The target was the C-terminal domain of a GreA/GreB transcription elongation factor from Prosthecobacter: MNKILYYDRVHLRALQEAELPVDERELIIQIVPNYEADVLSGRISADAPLAKAVLHRRQGDVVTVRTRDQSIPMRILDVEKSRAAG

The starting nanobody, numbered sequentially along its chain, was: QVQLVESGGGLVQAEGSLRLSCLVSGDVLFWFALGWYRQAPGKQREFVARIKTTGKIGYADSVRGRFTISKDNSKKTLYLQMGSLQPEDTAVYYCRLNTLEAYWGQGTQVTVSS

Structure prediction before any mutation:
Amino acid sequence: MNKILYYDRVHLRALQEAELPVDERELIIQIVPNYEADVLSGRISADAPLAKAVLHRRQGDVVTVRTRDQSIPMRILDVEKSRAAG
Amino acid sequence: QVQLVESGGGLVQAEGSLRLSCLVSGDVLFWFALGWYRQAPGKQREFVARIKTTGKIGYADSVRGRFTISKDNSKKTLYLQMGSLQPEDTAVYYCRLNTLEAYWGQGTQVTVSS
């Protein structure tokens, strides 16, 4: 029930980033199928590294988001489960 | 490559208005914040306005009530609507995108004459 699935709204905080201002270390995303992705609206492709790190995890977890050159720990602060209320 | 291209700057009389645009292009994987900064001659670059991915919007005190930040995700464009412009608003305005690192545009000059 509380595992992160597609379309859930997930609030994250980067735990360590030297170049980001302290108040710019949070993001909110939804994991979606690739054809629905729109990064500026917060919809992240399920194929992307951030989505792979977050899918099926739970609120309170620390996940590591890896790119080719970087690795950054992020805490899952809050999860709003998707509901088809429209 | 992520690129930011500002436009919409120019010369305007005091009390006038301008709308700045910033086109975000390239492979953005995720983002924390999008915003505007400015640098007047002889001064440090300063914060103007910001939208966080959380939806929170912030403004510097000097522009609150006069400037409005917004974005159109379908056009990949960040906007700054500047109203009630004063000579003190004269500066180069920069778009900034925060991801794992900060990206900056080249800047657009805004000059407010009296």

All structures and changes in binding described here were computed, not measured.

The first mutant combined F30Q, N98D and A102S. Binder Phe30 had rested against target Leu27, Leu50 and Met74, Asn98 had touched target Leu20 and hydrogen-bonded to Glu24, and Ala102 had no lasting partner. Computationally, the mutant bound far less favorably than the starting design, which remained the reference. It could not be reliably placed on the target. Losing a buried ring or bringing an acid near Glu24 may have been responsible.

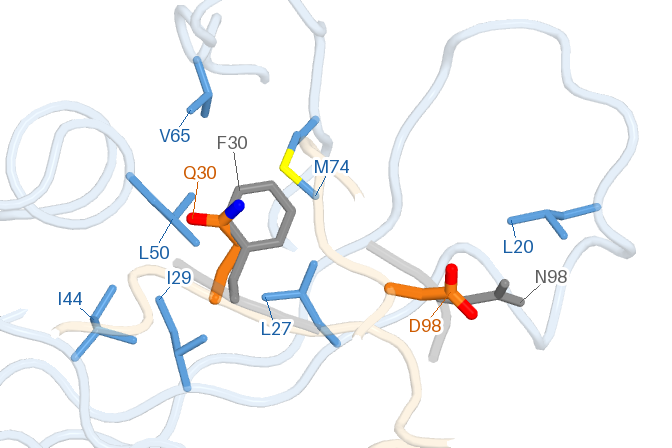
F30Q and N98D (old side chains gray, new orange) among target residues in blue, including Leu20, Leu27, Leu50 and Met74. Dashes in these pictures mark polar contacts in a single prediction; only those that persist from model to model count as bonds in the text.

N98V alone replaced the binder amide beside target Leu20 and Glu24. Predicted engagement was essentially unchanged, and the reference stood. Valine kept the Leu20 contact without the hydrogen bond, suggesting that this bond was dispensable.

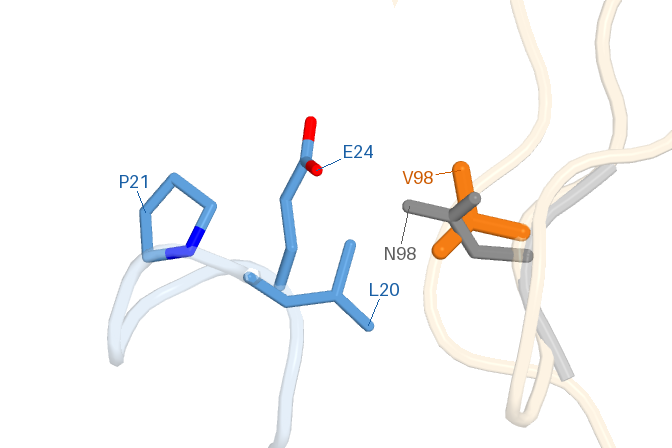
N98V beside target Leu20, Pro21 and Glu24.

L29D changed a CDR1 leucine that only grazed target Val39 and Ile44. With this swap, binding was expected to strengthen, and the mutant became the reference. Asp29 settled against target Ala48, while binder Leu100 gained target Thr67. A shorter, polar side chain may have suited a spot where leucine found little to cover.

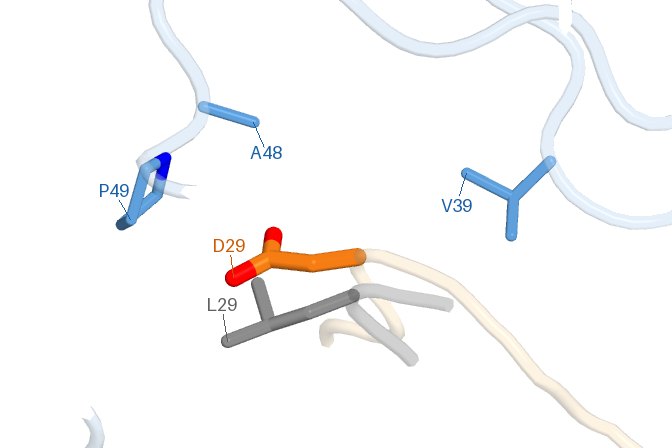
L29D beside target Val39, Ala48 and Pro49.

F32R replaced a CDR1 ring touching target Ala14, Leu20 and Glu24 through Leu27. The computed verdict was detrimental, and the swap was dropped. Arginine formed a salt bridge with target Glu17 but retained only Leu27 of the old partners. Charge was probably costly on this partly nonpolar surface.

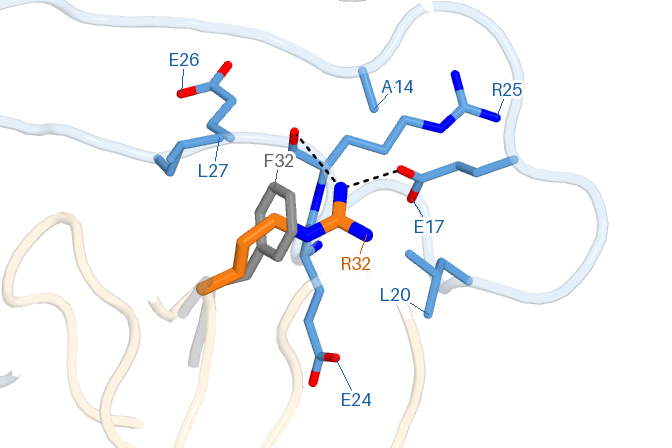
F32R near target Glu17, Leu20 and Leu27.

W31I and E101T came together. Binder Trp31 had covered target Val39 and Leu40, hydrogen-bonding to the Val39 backbone, and CDR3's Glu101 had formed a salt bridge with target Arg68. In the model, the mutant bound less well than the reference and was discarded. Isoleucine kept both nonpolar contacts, but the hydrogen bond and salt bridge vanished; either loss could have mattered.

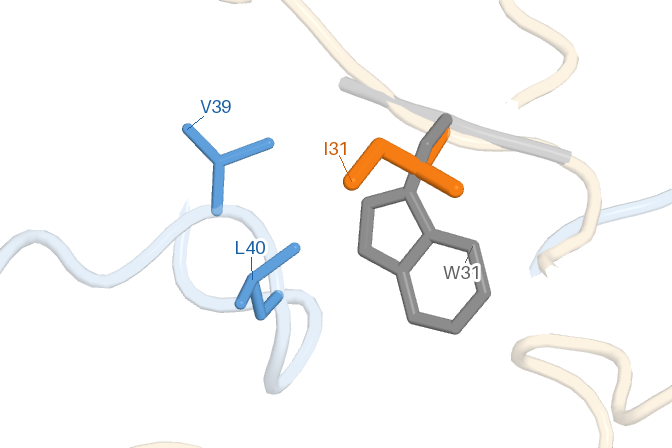
W31I beside target Val39 and Leu40.

E101T was next paired with F32L, altering the partner of target Arg68 and the ring spanning Ala14, Leu20 and Glu24 through Leu27. Predicted engagement intensified, and both swaps were kept. Leu32 lay along target Arg25, Glu26 and Leu27, Thr101 brushed Thr67, and binder Leu100 reached target Leu20. Nonpolar repacking may have helped, though neither swap was tested alone.

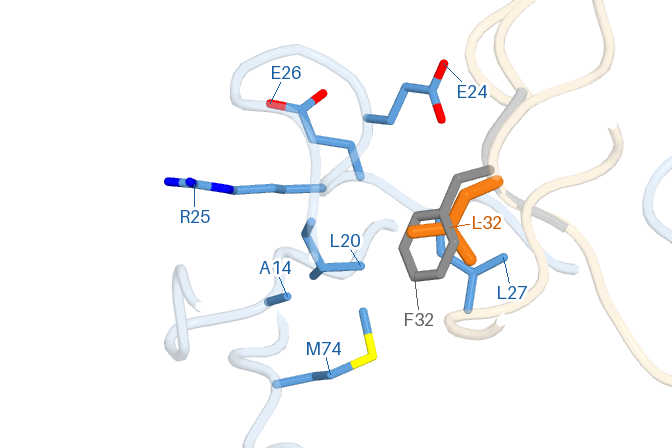
F32L near target Leu20, Arg25, Glu26 and Leu27.

T53I changed a CDR2 threonine that touched target Leu27 and hydrogen-bonded to the Ile28 backbone. Binding was expected to hold steady, so the reference stayed. Isoleucine lost the bond but leaned on both residues, perhaps an even trade.

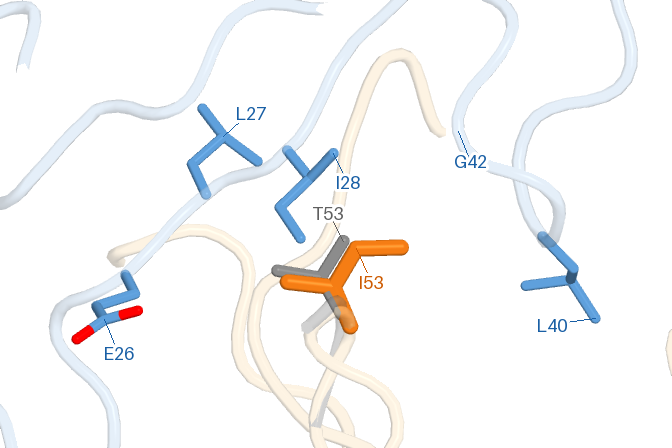
T53I beside target Glu26, Leu27 and Ile28.

T53S and T54V altered that same threonine and its neighbor, which rested on target Ile28. The prediction was beneficial, making this mutant the reference. Ser53 preserved the backbone bond, and Val54 spread across target Glu26, Leu27 and Ile28. Wider coverage of this strand plausibly helped the pair.

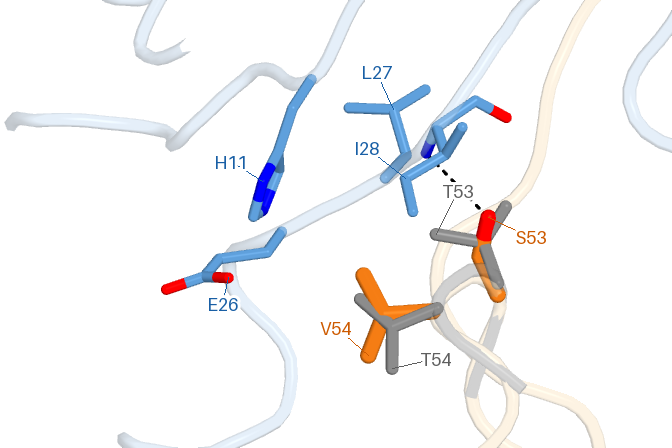
T53S and T54V near target Glu26, Leu27 and Ile28.

W31I was then tried alone, when binder Trp31 hydrogen-bonded to the backbones of both target Val39 and Leu40. Computed binding compared unfavorably with the reference, and tryptophan stayed. Isoleucine still touched both residues, but its side chain could donate no hydrogen bond, a likely cost in this setting.

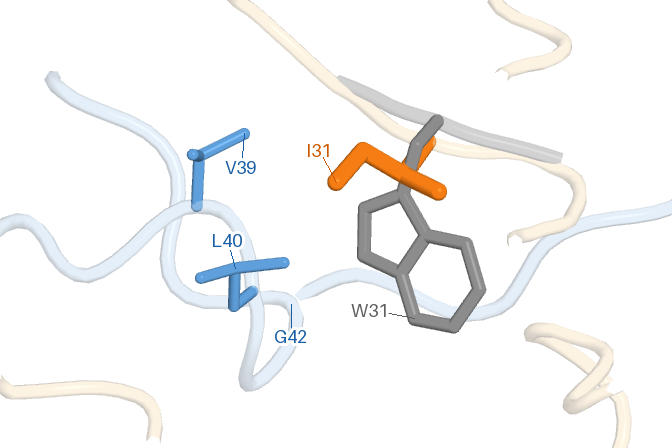
W31I near target Val39, Leu40 and Gly42.

K52L, V54T and L100G followed. Binder Lys52 had by now only skimmed target Asp23, Val54 had covered Glu26 through Ile28, and CDR3's Leu100 had touched target Leu20, Val65, Thr67 and Ile72. Modelled engagement increased, and all three entered the reference. Leu52 made little contact and Thr54 kept only Ile28, but the Gly100 backbone hydrogen-bonded to target Gln70, and binder Thr101 met target Asp69. Glycine may have let CDR3 fit this loop, although its contribution was not isolated.

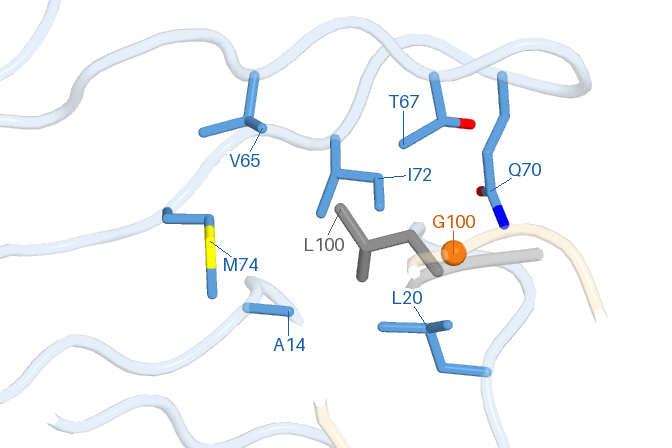
L100G near target Leu20, Thr67, Gln70 and Ile72.

S53Q lengthened the binder residue touching target Leu27 and bonded to the Ile28 backbone. Binding was predicted to remain similar, and serine was retained. Glutamine kept both interactions and added packing against Ile28, perhaps offset by contacts lost elsewhere.

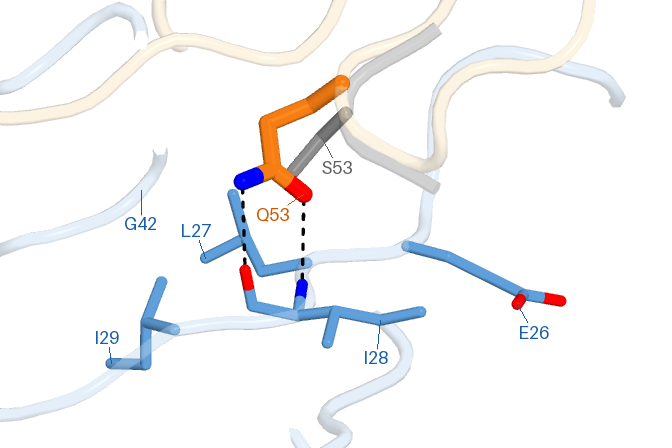
S53Q beside target Glu26, Leu27 and Ile28.

F30L and T99N replaced a binder ring lying against target Leu27, Leu50 and Val65, and a CDR3 threonine just within reach of target Thr67. The computed effect was inconsequential, and neither was adopted. Leu30 touched Leu27, Leu50 and Thr67, while Asn99 remained peripheral. The patch apparently accepted a nonpolar side chain without a ring.

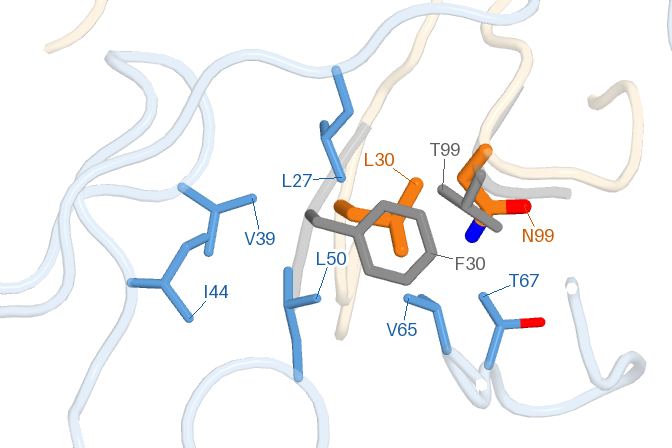
F30L and T99N near target Leu27, Leu50, Val65 and Thr67.

S53P and G100T changed the binder's hydrogen-bond partners for target Ile28 and Gln70. Computationally, this mutant bound worse than the reference and was set aside. Both bonds disappeared, leaving Pro53 against target Leu27 and Thr100 against Ile72. Proline lacks a backbone NH and threonine is less flexible than glycine, so either could have disturbed the fit.

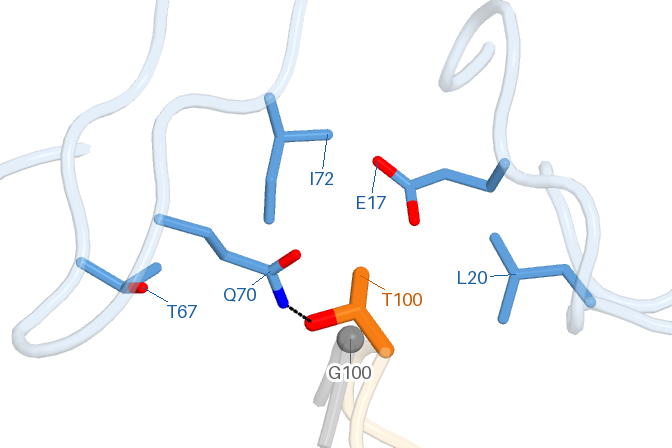
G100T near target Thr67, Gln70 and Ile72.

R50N, S53A and T101V were combined. Binder Arg50 had formed salt bridges with target Asp23 and Glu24, while Ser53 and Thr101 had bonded to the target backbone at Ile28 and Asp69, respectively. Predicted engagement persisted at about the same level, leaving the reference in place. Asn50 and Val101 made only glancing contact, but Ala53 bonded to Ile28 through its own backbone. The contacts did not explain why losing the salt bridges cost so little.

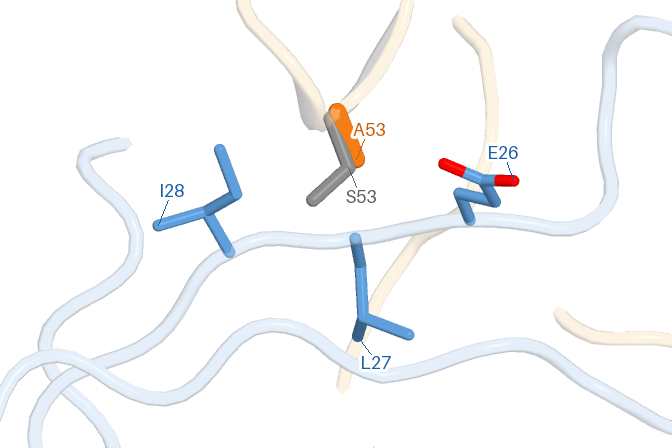
S53A beside target Glu26, Leu27 and Ile28.

L32M replaced the binder leucine now touching target Leu20 and Leu27. With it, binding was expected to change little, and leucine stayed. Methionine exchanged Leu27 for target Met74, presumably an equivalent nonpolar contact.

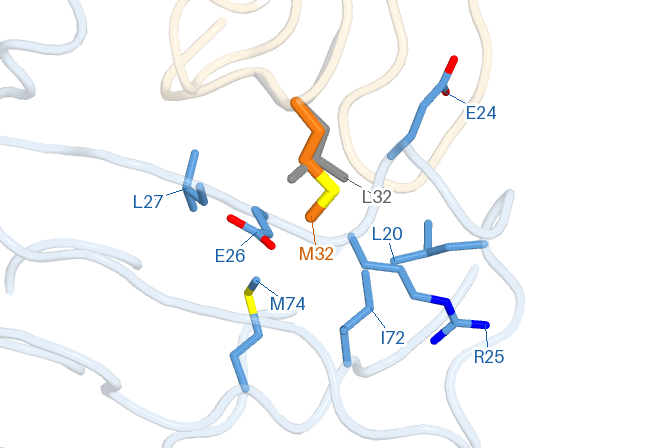
L32M near target Leu20, Leu27 and Met74.

W31I returned in a reference where Trp31 covered target Val39 and Leu40 but bonded only to Val39. The predicted verdict was neutral, and the swap was not kept. Isoleucine again touched both residues. Its earlier penalty apparently depended on the surrounding design, possibly on tryptophan's second hydrogen bond.

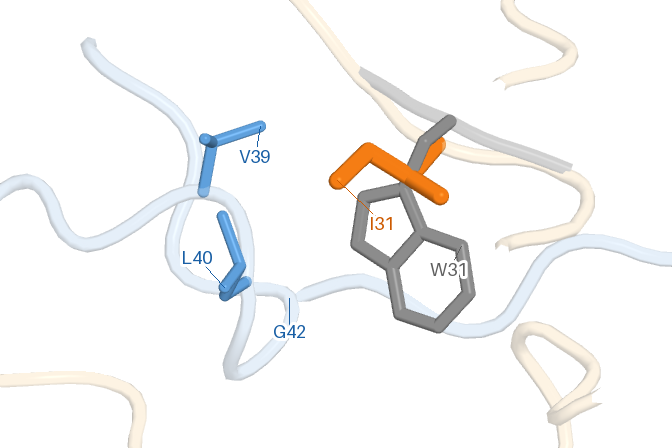
W31I with target Val39, Leu40 and Gly42.

W31Q and T54N put amides in place of that tryptophan and the threonine on target Ile28. Modelled binding was comparable to that of the reference, which stood. Gln31 held only target Leu40, and Asn54 kept Ile28, suggesting that both positions had some tolerance for polar residues.

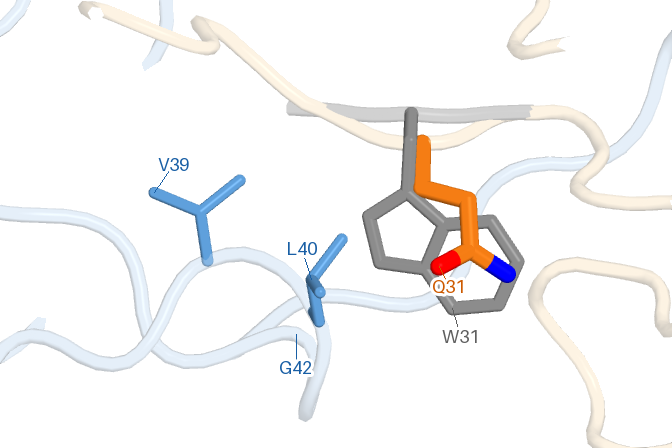
W31Q near target Val39, Leu40 and Gly42.

D29Q and N98H replaced the binder aspartate against target Ala48 and the asparagine bonded to Glu24. Predicted engagement waned, and both were rejected. Gln29 only skirted Ala48 and nearby residues, while His98 touched target Leu20 without bonding to Glu24. Since valine had earlier shed that bond harmlessly, poor fit of either larger side chain seemed the likelier cause.

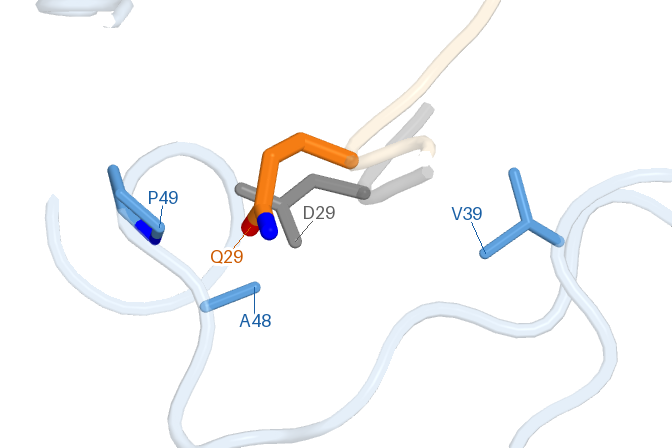
D29Q beside target Val39, Ala48 and Pro49.

The best design carried L29D, F32L, K52L, T53S, L100G and E101T, and was predicted to bind far better than the start, with a confidently modelled interface: QVQLVESGGGLVQAEGSLRLSCLVSGDVDFWLALGWYRQAPGKQREFVARILSTGKIGYADSVRGRFTISKDNSKKTLYLQMGSLQPEDTAVYYCRLNTGTAYWGQGTQVTVSS

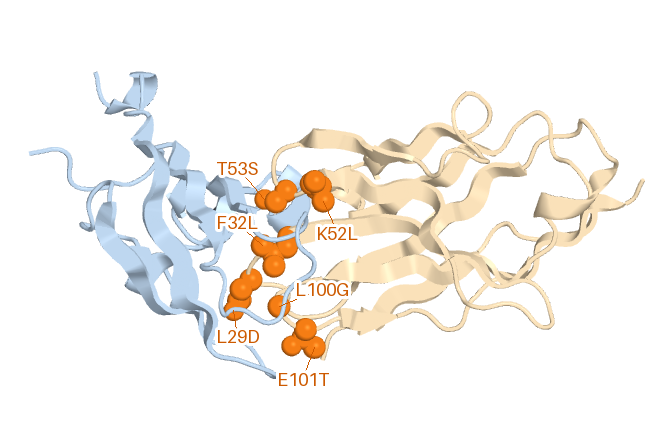
The final complex, with the target pale blue, the binder pale orange and side chains differing from the start as orange spheres.

For this target, the predictions favored a nonpolar CDR1 core: phenylalanine or leucine at binder position 30 against target Leu27 and Leu50, and leucine or methionine at 32 beside target Leu20. Aspartate was preferred at 29, the only gain traced to a single swap. Tryptophan at 31 was the safest cover for target Val39 and Leu40, though replaceable in the best design.

Around that core, the predictions favored Ser53 beside the target's Ile28 backbone, with several substitutes tolerated, and Gly100 with Thr101 against the target's Asp69 and Gln70. Binder Arg50 and Arg96 paired with target Glu24, although Arg50 appeared dispensable. They disfavored arginine at 32 and combinations placing proline at 53 with threonine at 100, glutamine at 29 with histidine at 98, or, above all, glutamine at 30 with aspartate at 98 and serine at 102.